User: What surface does this nanobody cover on its target, a bacterial Hsp70 family protein?

Target: MGKVIGIDFGTTFSVIAHVNEHGQPEIIPNLESERITPSVIMFEDNLVTVGKIAKQSARAVPEQIVEFVKREMGKSKVEFFRAFNQKDYSPEELSALVLRKLKQDAETYLNEEVTDAVITVPAYFHDAEREATRNAGKIAGLNVLQVMNEPTAAALAYGYRPVG

Starting nanobody: QVKLEESGGGLVQAGGSLRLSCAASERISNIEAMAWFRQAPGAEREFVAVIFWGGGDTYYADSVKGRFTISRDNAKVTVYLQMNNLKREDTAVYFCAVEAFDFSSEYDGTKTYWGQGTQVTVSS

Predicted starting complex, target first:
Amino acid sequence: MGKVIGIDFGTTFSVIAHVNEHGQPEIIPNLESERITPSVIMFEDNLVTVGKIAKQSARAVPEQIVEFVKREMGKSKVEFFRAFNQKDYSPEELSALVLRKLKQDAETYLNEEVTDAVITVPAYFHDAEREATRNAGKIAGLNVLQVMNEPTAAALAYGYRPVG
Amino acid sequence: QVKLEESGGGLVQAGGSLRLSCAASERISNIEAMAWFRQAPGAEREFVAVIFWGGGDTYYADSVKGRFTISRDNAKVTVYLQMNNLKREDTAVYFCAVEAFDFSSEYDGTKTYWGQGTQVTVSS
């Protein structure tokens, strides 16, 4: 069983955290050594880039950029999709690209495999949006232990609770 | 400290209308969304409507679609809820909420600010 992280998957920025060796929540810096990751995706012919570089490229190549995916969570692929490289991406699939980068950055920082996550969501998310969040985590290679309304630090400081 | 203050609630007959307002006591930076929730006696707080700050997209609970309209004042942290064709089932305390990203050096993450609520009572 690998490490557990907390994820604040935000509309504009995302944050990763874990419980450190002293039992306290701690922000995990991303691969760029920053505490926040823009929730922005850039599609290229053979590459998908998430985060700062994608955000910085948004004005130059807006047709290759996906932002604000969280707003579309809970919609089916019929209701919303973005098409790149001959594939239609649902909101869950787009969100999973962001979550995968966060997972990978956490694994680099911790020098260990990360398998489980607690993901925070806005209070206005209902069943469809929460299910979509769990599915996005699964697509990204995470076992989503809990989807919570609380801030990431508070969720990890309290500890996760198995879905009962 | 930021406080959200709701106003515009009251007693109204079924079929009537009310307009709720919510204003922040001070400016909130980096707002992502503003929302209304409601809580009837003995029930859990439930989502009513949300408006996203960028682009102005709106979403509504199925129970209020076509009757309620959420809007905002771009110059202030102020959100409105126009409630038309009110039904007894709409009786509740209505809360506003603001979701914003906090860039503080001690904490990075989403913060939710909640109002104290305003009572809406729909009589027959």

Reply: It covers a hydrophobic patch (Phe13, Val15, Ile36), a loop carrying Tyr124 and His126, and charged residues including Asp8, Arg35, Lys70 and Arg71. Numbering is sequential along each chain, with no antibody scheme. All structures and binding outcomes here are computed, and none has been measured.

User: What do p.Phe101Val, p.Phe103Val and p.Ser105Thr do together in the binder's CDR3?

Reply: Both phenylalanines rest on target Phe13 and Ile36, Phe101 also reaches Val15, and Ser105 has no stable contact. This variant is predicted to weaken binding. It yields no reliable pose. Valines may be too short to cover the patch, but no mutation is tested alone.

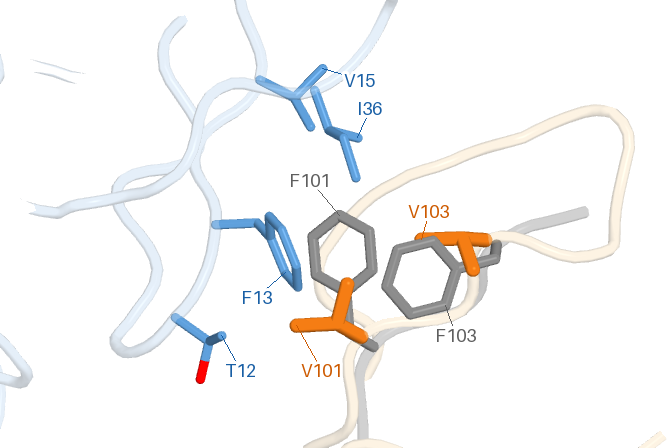
The mutations p.Phe101Val and p.Phe103Val are shown near target Phe13, Val15 and Ile36, with old side chains gray, new ones orange and target residues blue. Throughout, dashed lines are the polar contacts of just the one model drawn; the text follows the consensus of the predictions, so the two can differ.

User: What about p.Val50Ala in CDR2, where the valine sits against target Tyr124?

Reply: It is predicted to be harmless, without displacing the starting design. Alanine still touches Tyr124, so a small side chain seems sufficient, although binder Gly54 loses its backbone hydrogen bond to target Arg71.

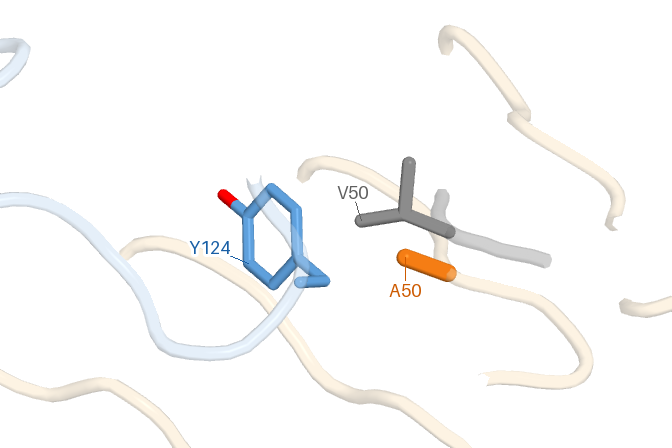
The mutation p.Val50Ala is shown beside target Tyr124.

User: And p.Val50Tyr, at that same contact with Tyr124?

Reply: It comes out behind in the prediction. The binder's placement becomes uncertain, perhaps because a ring crowds a space that suits valine or alanine.

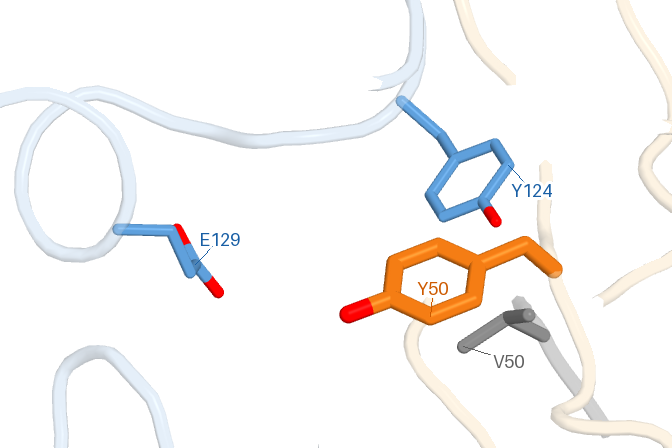
The mutation p.Val50Tyr is shown with target Tyr124 and Glu129.

User: In CDR3, Asp108 forms a salt bridge with target Arg35 and touches Ile36. How does p.Asp108Pro fare?

Reply: It is predicted to strengthen binding and becomes the current lead. Proline lies against target Ile27, Arg35 and Ile36, while binder Glu106 gains a backbone hydrogen bond to Arg35. Nonpolar contact and a stiffer loop probably outweigh the lost salt bridge.

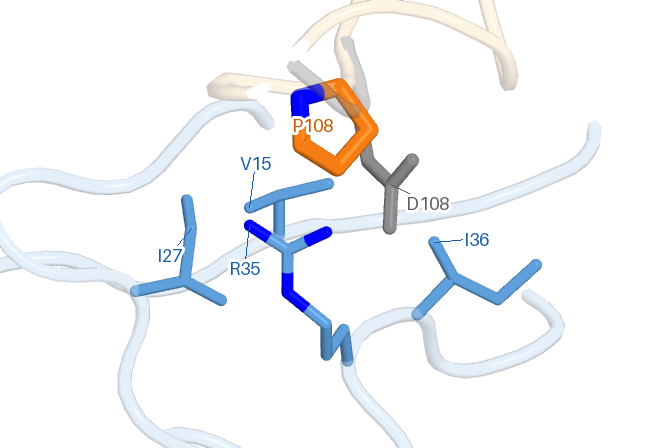
The mutation p.Asp108Pro is shown among target Ile27, Arg35 and Ile36.

User: Nearby, binder Thr110 hydrogen-bonds to target Asp8 through its backbone and side chain. What does p.Thr110Asp do?

Reply: It comes out ahead in the prediction and is carried forward. Aspartate keeps the backbone bond and presses against target Asp8 and Glu150, despite their like charges. Binder Glu32 trades a hydrogen bond to target Thr12 for a salt bridge with Arg71, while binder Tyr107 and Lys111 gain contact with Ala154 and Thr152, respectively. These shifts, or nearby target Lys70, may offset the repulsion.

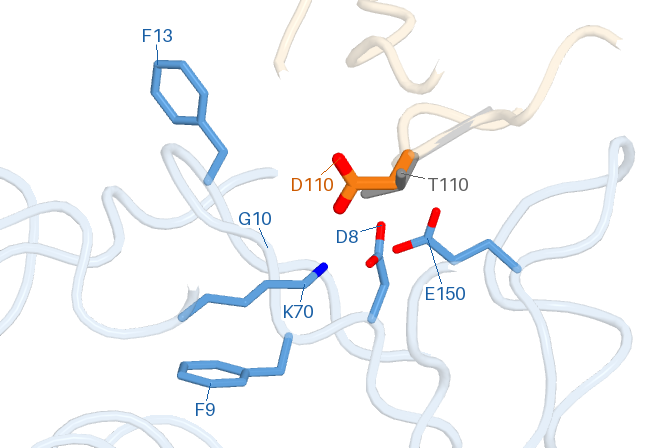
The mutation p.Thr110Asp is shown near target Asp8, Lys70 and Glu150.

User: With Asp110 beside those target acids, what happens with p.Asp110Lys?

Reply: The prediction puts it far behind the current lead. Lysine keeps the backbone bond but brings positive charge close to target Lys70. Binder Glu99 loses its salt bridge with Lys70, and Glu32 its bridge with Arg71, suggesting that the surrounding charge network matters more than the nearest acids.

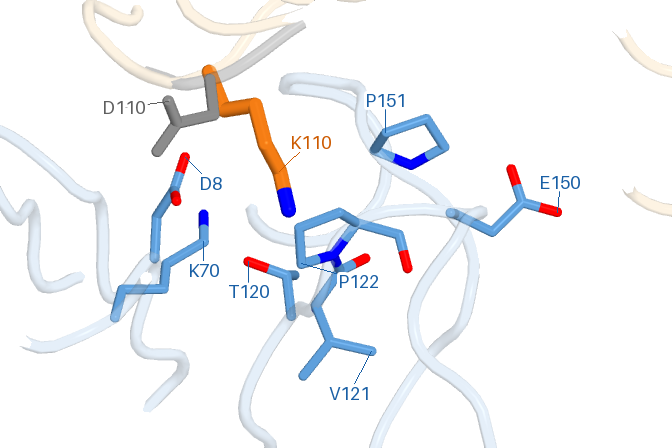
The mutation p.Asp110Lys is shown with target Asp8, Lys70 and Glu150.

User: How about p.Tyr107Trp in CDR3, where the tyrosine touches target Ala154?

Reply: Predicted binding is essentially unchanged, so tyrosine stays. Tryptophan reaches target Pro25, Ile27 and Ala153, but binder Pro108 loses Ile27, so the gains and losses may cancel.

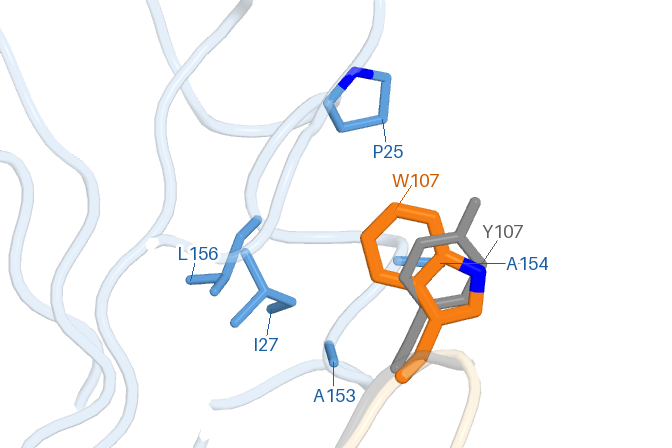
The mutation p.Tyr107Trp is shown near target Pro25, Ile27 and Ala153.

User: What if p.Asp110Val removes the binder's charge beside target Asp8 and Glu150?

Reply: That is predicted to be harmful. Valine retains the backbone bond and contact with Asp8, but Glu150 contact and binder Glu32's salt bridge disappear. Relieving the repulsion apparently does not compensate.

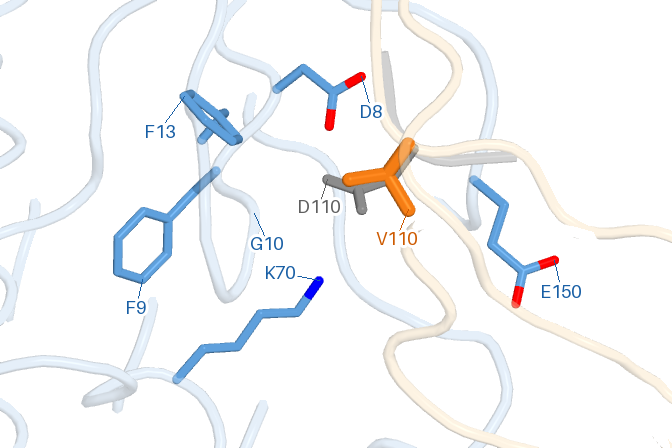
The mutation p.Asp110Val is shown with target Asp8, Lys70 and Glu150.

User: What about combining p.Gly54Thr, p.Glu99Tyr and p.Pro108Leu?

Reply: Binder Gly54 grazes target Arg71, and Pro108 touches Ile27, Arg35 and Ile36. CDR3's Glu99 bridges to Lys70, hydrogen-bonds to Tyr124 and contacts Pro122 and Glu150. The combination is predicted to weaken binding greatly. Thr54 gains a backbone bond to Arg71 and Leu108 keeps proline's partners, but Tyr99 retains only packing on Pro122 and Tyr124. Binder Glu32's salt bridge and Glu106's backbone bond also go. Lost polar pairings could explain the drop, though no single mutation can be blamed.

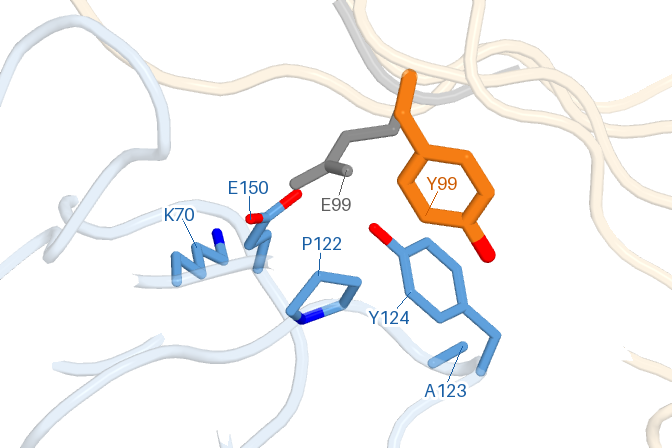
The mutation p.Glu99Tyr is shown among target Lys70, Pro122, Tyr124 and Glu150.

User: And p.Asp110Phe, replacing the aspartate that sits against target Asp8 and Glu150?

Reply: It comes out far behind in the prediction. The ring touches Asp8 and Gly10, but the backbone bond is gone, and binder Asp57 replaces Glu32 as Arg71's salt bridge partner. Such bulk probably pushes the loop out of position.

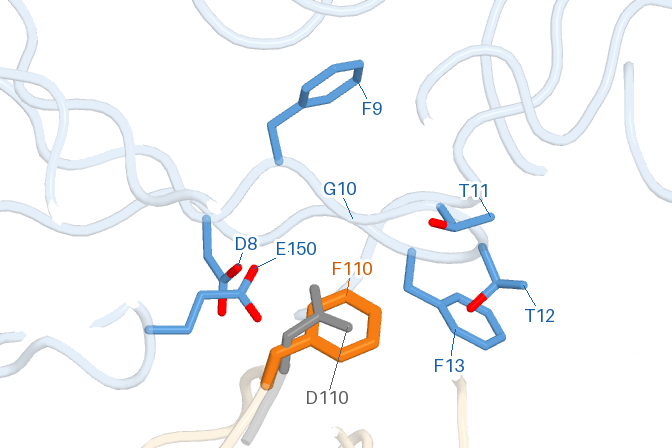
The mutation p.Asp110Phe is shown near target Asp8, Gly10 and Glu150.

User: How do p.Glu32Asp, p.Phe52Leu and p.Pro108Ile fare together?

Reply: CDR1's Glu32 touches target Thr11 and bridges to Arg71, CDR2's Phe52 lies against Arg71 and Tyr124, and Pro108 meets Ile27, Arg35 and Ile36. The set is predicted to be neutral and is not kept. Asp32 only brushes Thr11, Leu52 keeps both partners, and Ile108 keeps just Arg35. Binder Glu99 and Glu106 also lose polar bonds. The contacts do not explain why the prediction holds level.

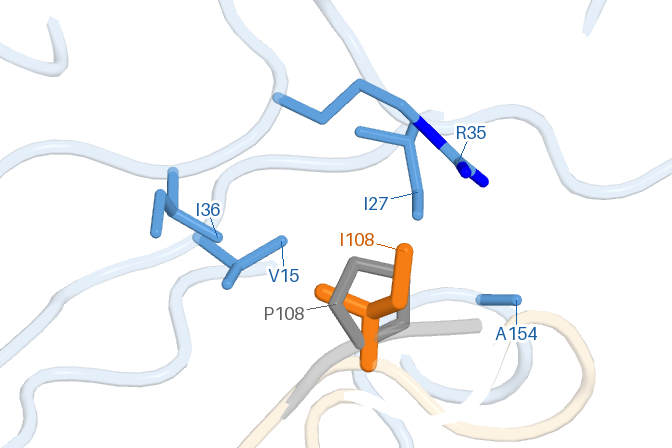
The mutation p.Pro108Ile is shown with target Ile27, Arg35 and Ile36.

User: CDR3's Ser104 has no lasting target contact. What does p.Ser104Asp change?

Reply: The prediction shows little difference, and serine stays. Aspartate finds no partner either, which probably explains the tolerance.

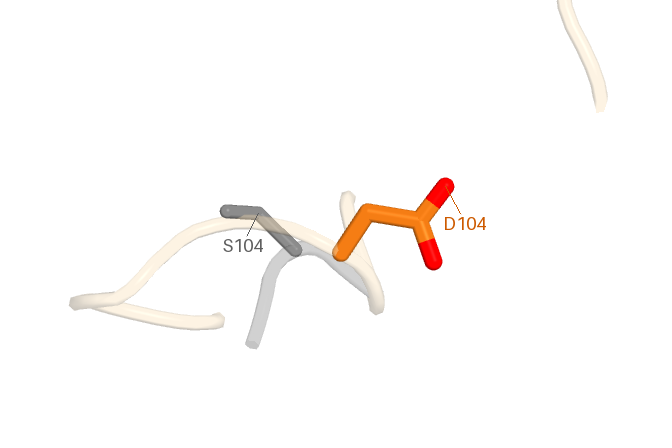
The mutation p.Ser104Asp is shown, with no target residue close enough to draw.

User: What does p.Phe52Ile do where the binder's ring meets target Arg71 and Tyr124?

Reply: It is predicted to be helpful, giving a new current lead. Isoleucine keeps both partners, although binder Glu99 loses its hydrogen bond to Tyr124 and Tyr107 its contact with Ala154. A smaller side chain may fit more easily, but the contacts show no clear cause.

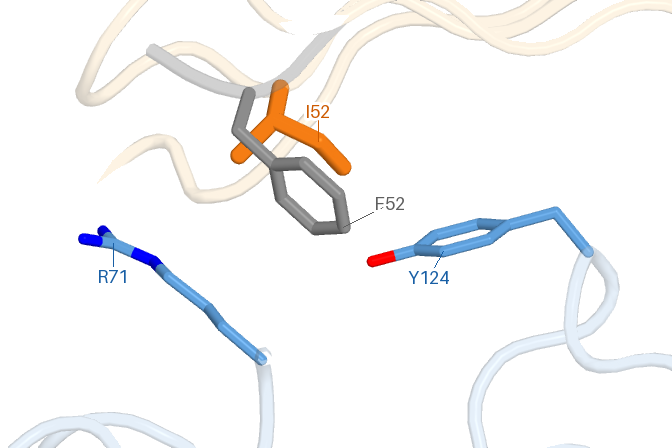
The mutation p.Phe52Ile is shown beside target Arg71 and Tyr124.

User: And p.Tyr59Asp in CDR2?

Reply: Tyr59 hydrogen-bonds to target Arg71's backbone in the starting design but has no stable contact in the current lead. The mutation is predicted to strengthen binding and is kept. Asp59 hydrogen-bonds to target His126, plausibly making an idle position useful, and binder Tyr107 regains Ala154.

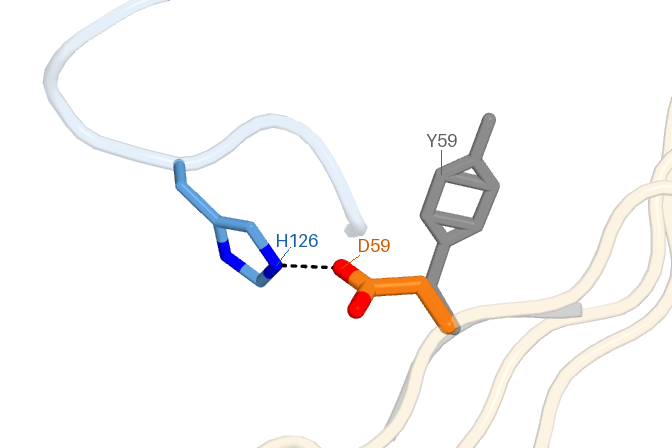
The mutation p.Tyr59Asp is shown with target His126.

User: Binder Glu106 bonds to target Arg35 through its backbone. How does p.Glu106Ser compare?

Reply: It comes out level in the prediction, so glutamate remains. Serine makes the same backbone bond, suggesting that the side chain matters little.

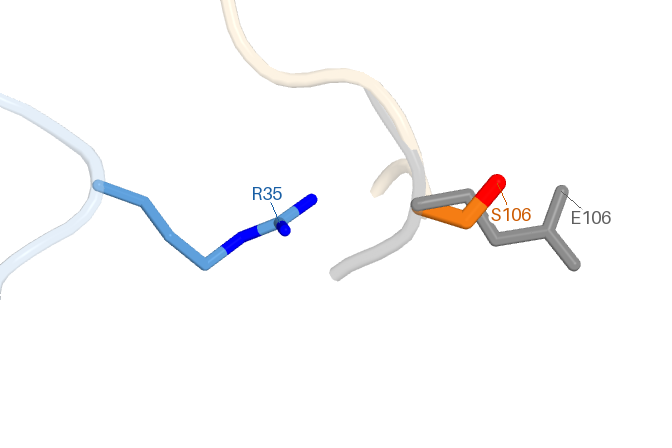
The mutation p.Glu106Ser is shown beside target Arg35.

User: What about p.Asp110Thr, restoring the original residue where aspartate touches and backbone-bonds to target Asp8?

Reply: The reversion is predicted to weaken binding. Threonine keeps the backbone bond and adds a side-chain one, so hydrogen bonding to Asp8 cannot explain the preference. Aspartate's charge may better suit the wider surroundings.

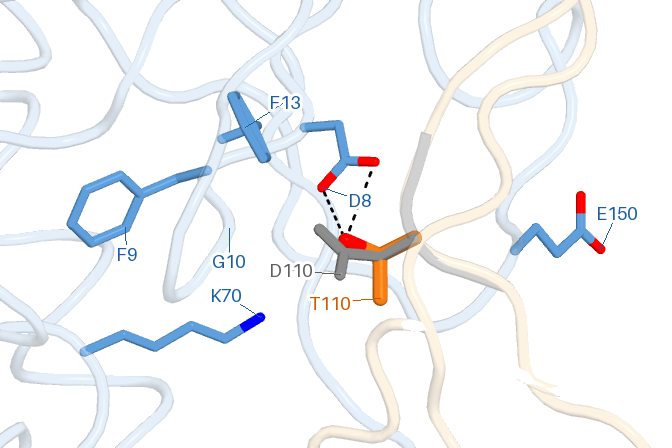
The mutation p.Asp110Thr is shown near target Asp8, Lys70 and Glu150.

User: What happens with p.Ile52Met, p.Gly54Asp and p.Tyr107Phe together?

Reply: Binder Ile52 contacts target Arg71 and Tyr124, Gly54 skims Arg71, and Tyr107 lies against Pro25, Ile27 and Ala154. This variant comes out ahead in the prediction and becomes the current lead. Met52 and Asp54 touch those same partners only lightly, while Phe107 meets Pro25, Glu26, Ile27 and Ala153. Losing the hydroxyl may suit that largely nonpolar patch, but the credit cannot be divided.

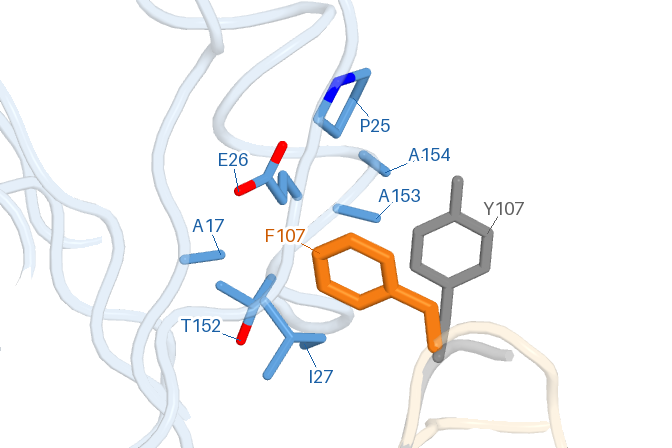
The mutation p.Tyr107Phe is shown among target Pro25, Glu26, Ile27 and Ala153.

User: Which design is best overall?

Reply: That variant is, with a confidently modelled interface and predicted binding far ahead of the start. It carries p.Phe52Met, p.Gly54Asp, p.Tyr59Asp, p.Tyr107Phe, p.Asp108Pro and p.Thr110Asp.

Final nanobody: QVKLEESGGGLVQAGGSLRLSCAASERISNIEAMAWFRQAPGAEREFVAVIMWDGGDTDYADSVKGRFTISRDNAKVTVYLQMNNLKREDTAVYFCAVEAFDFSSEFPGDKTYWGQGTQVTVSS

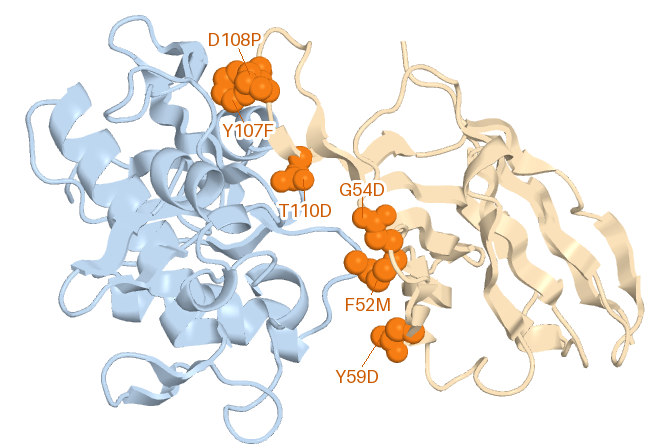
The whole final complex shows the target in pale blue, the binder in pale orange and side chains that differ from the start as orange spheres.

User: So what does this target want from a binder?

Reply: The predictions favor a CDR3 that covers the hydrophobic surface, with Phe101 and Phe103 on target Phe13 and Ile36, an aromatic residue at 107 near Pro25 and Ile27, and Pro108 against Ile27, Arg35 and Ile36. Target Tyr124 is enclosed by binder Ala33, framework Phe37 and Phe47, Glu99 and a small residue at 50, with an aliphatic side chain favored at 52.

They also favor binder Asp110 beside target Asp8 despite the like charge, and Asp59 facing His126. Binder Glu32 pairs with Arg71 in the best model, while positions 104 and 106 appear tolerant. The changes to avoid are tyrosine at 50 and lysine or phenylalanine at 110, where valine and threonine also trail. Shrinking the CDR3 phenylalanines or putting tyrosine at 99 looks risky too, though that evidence comes only from combined mutations.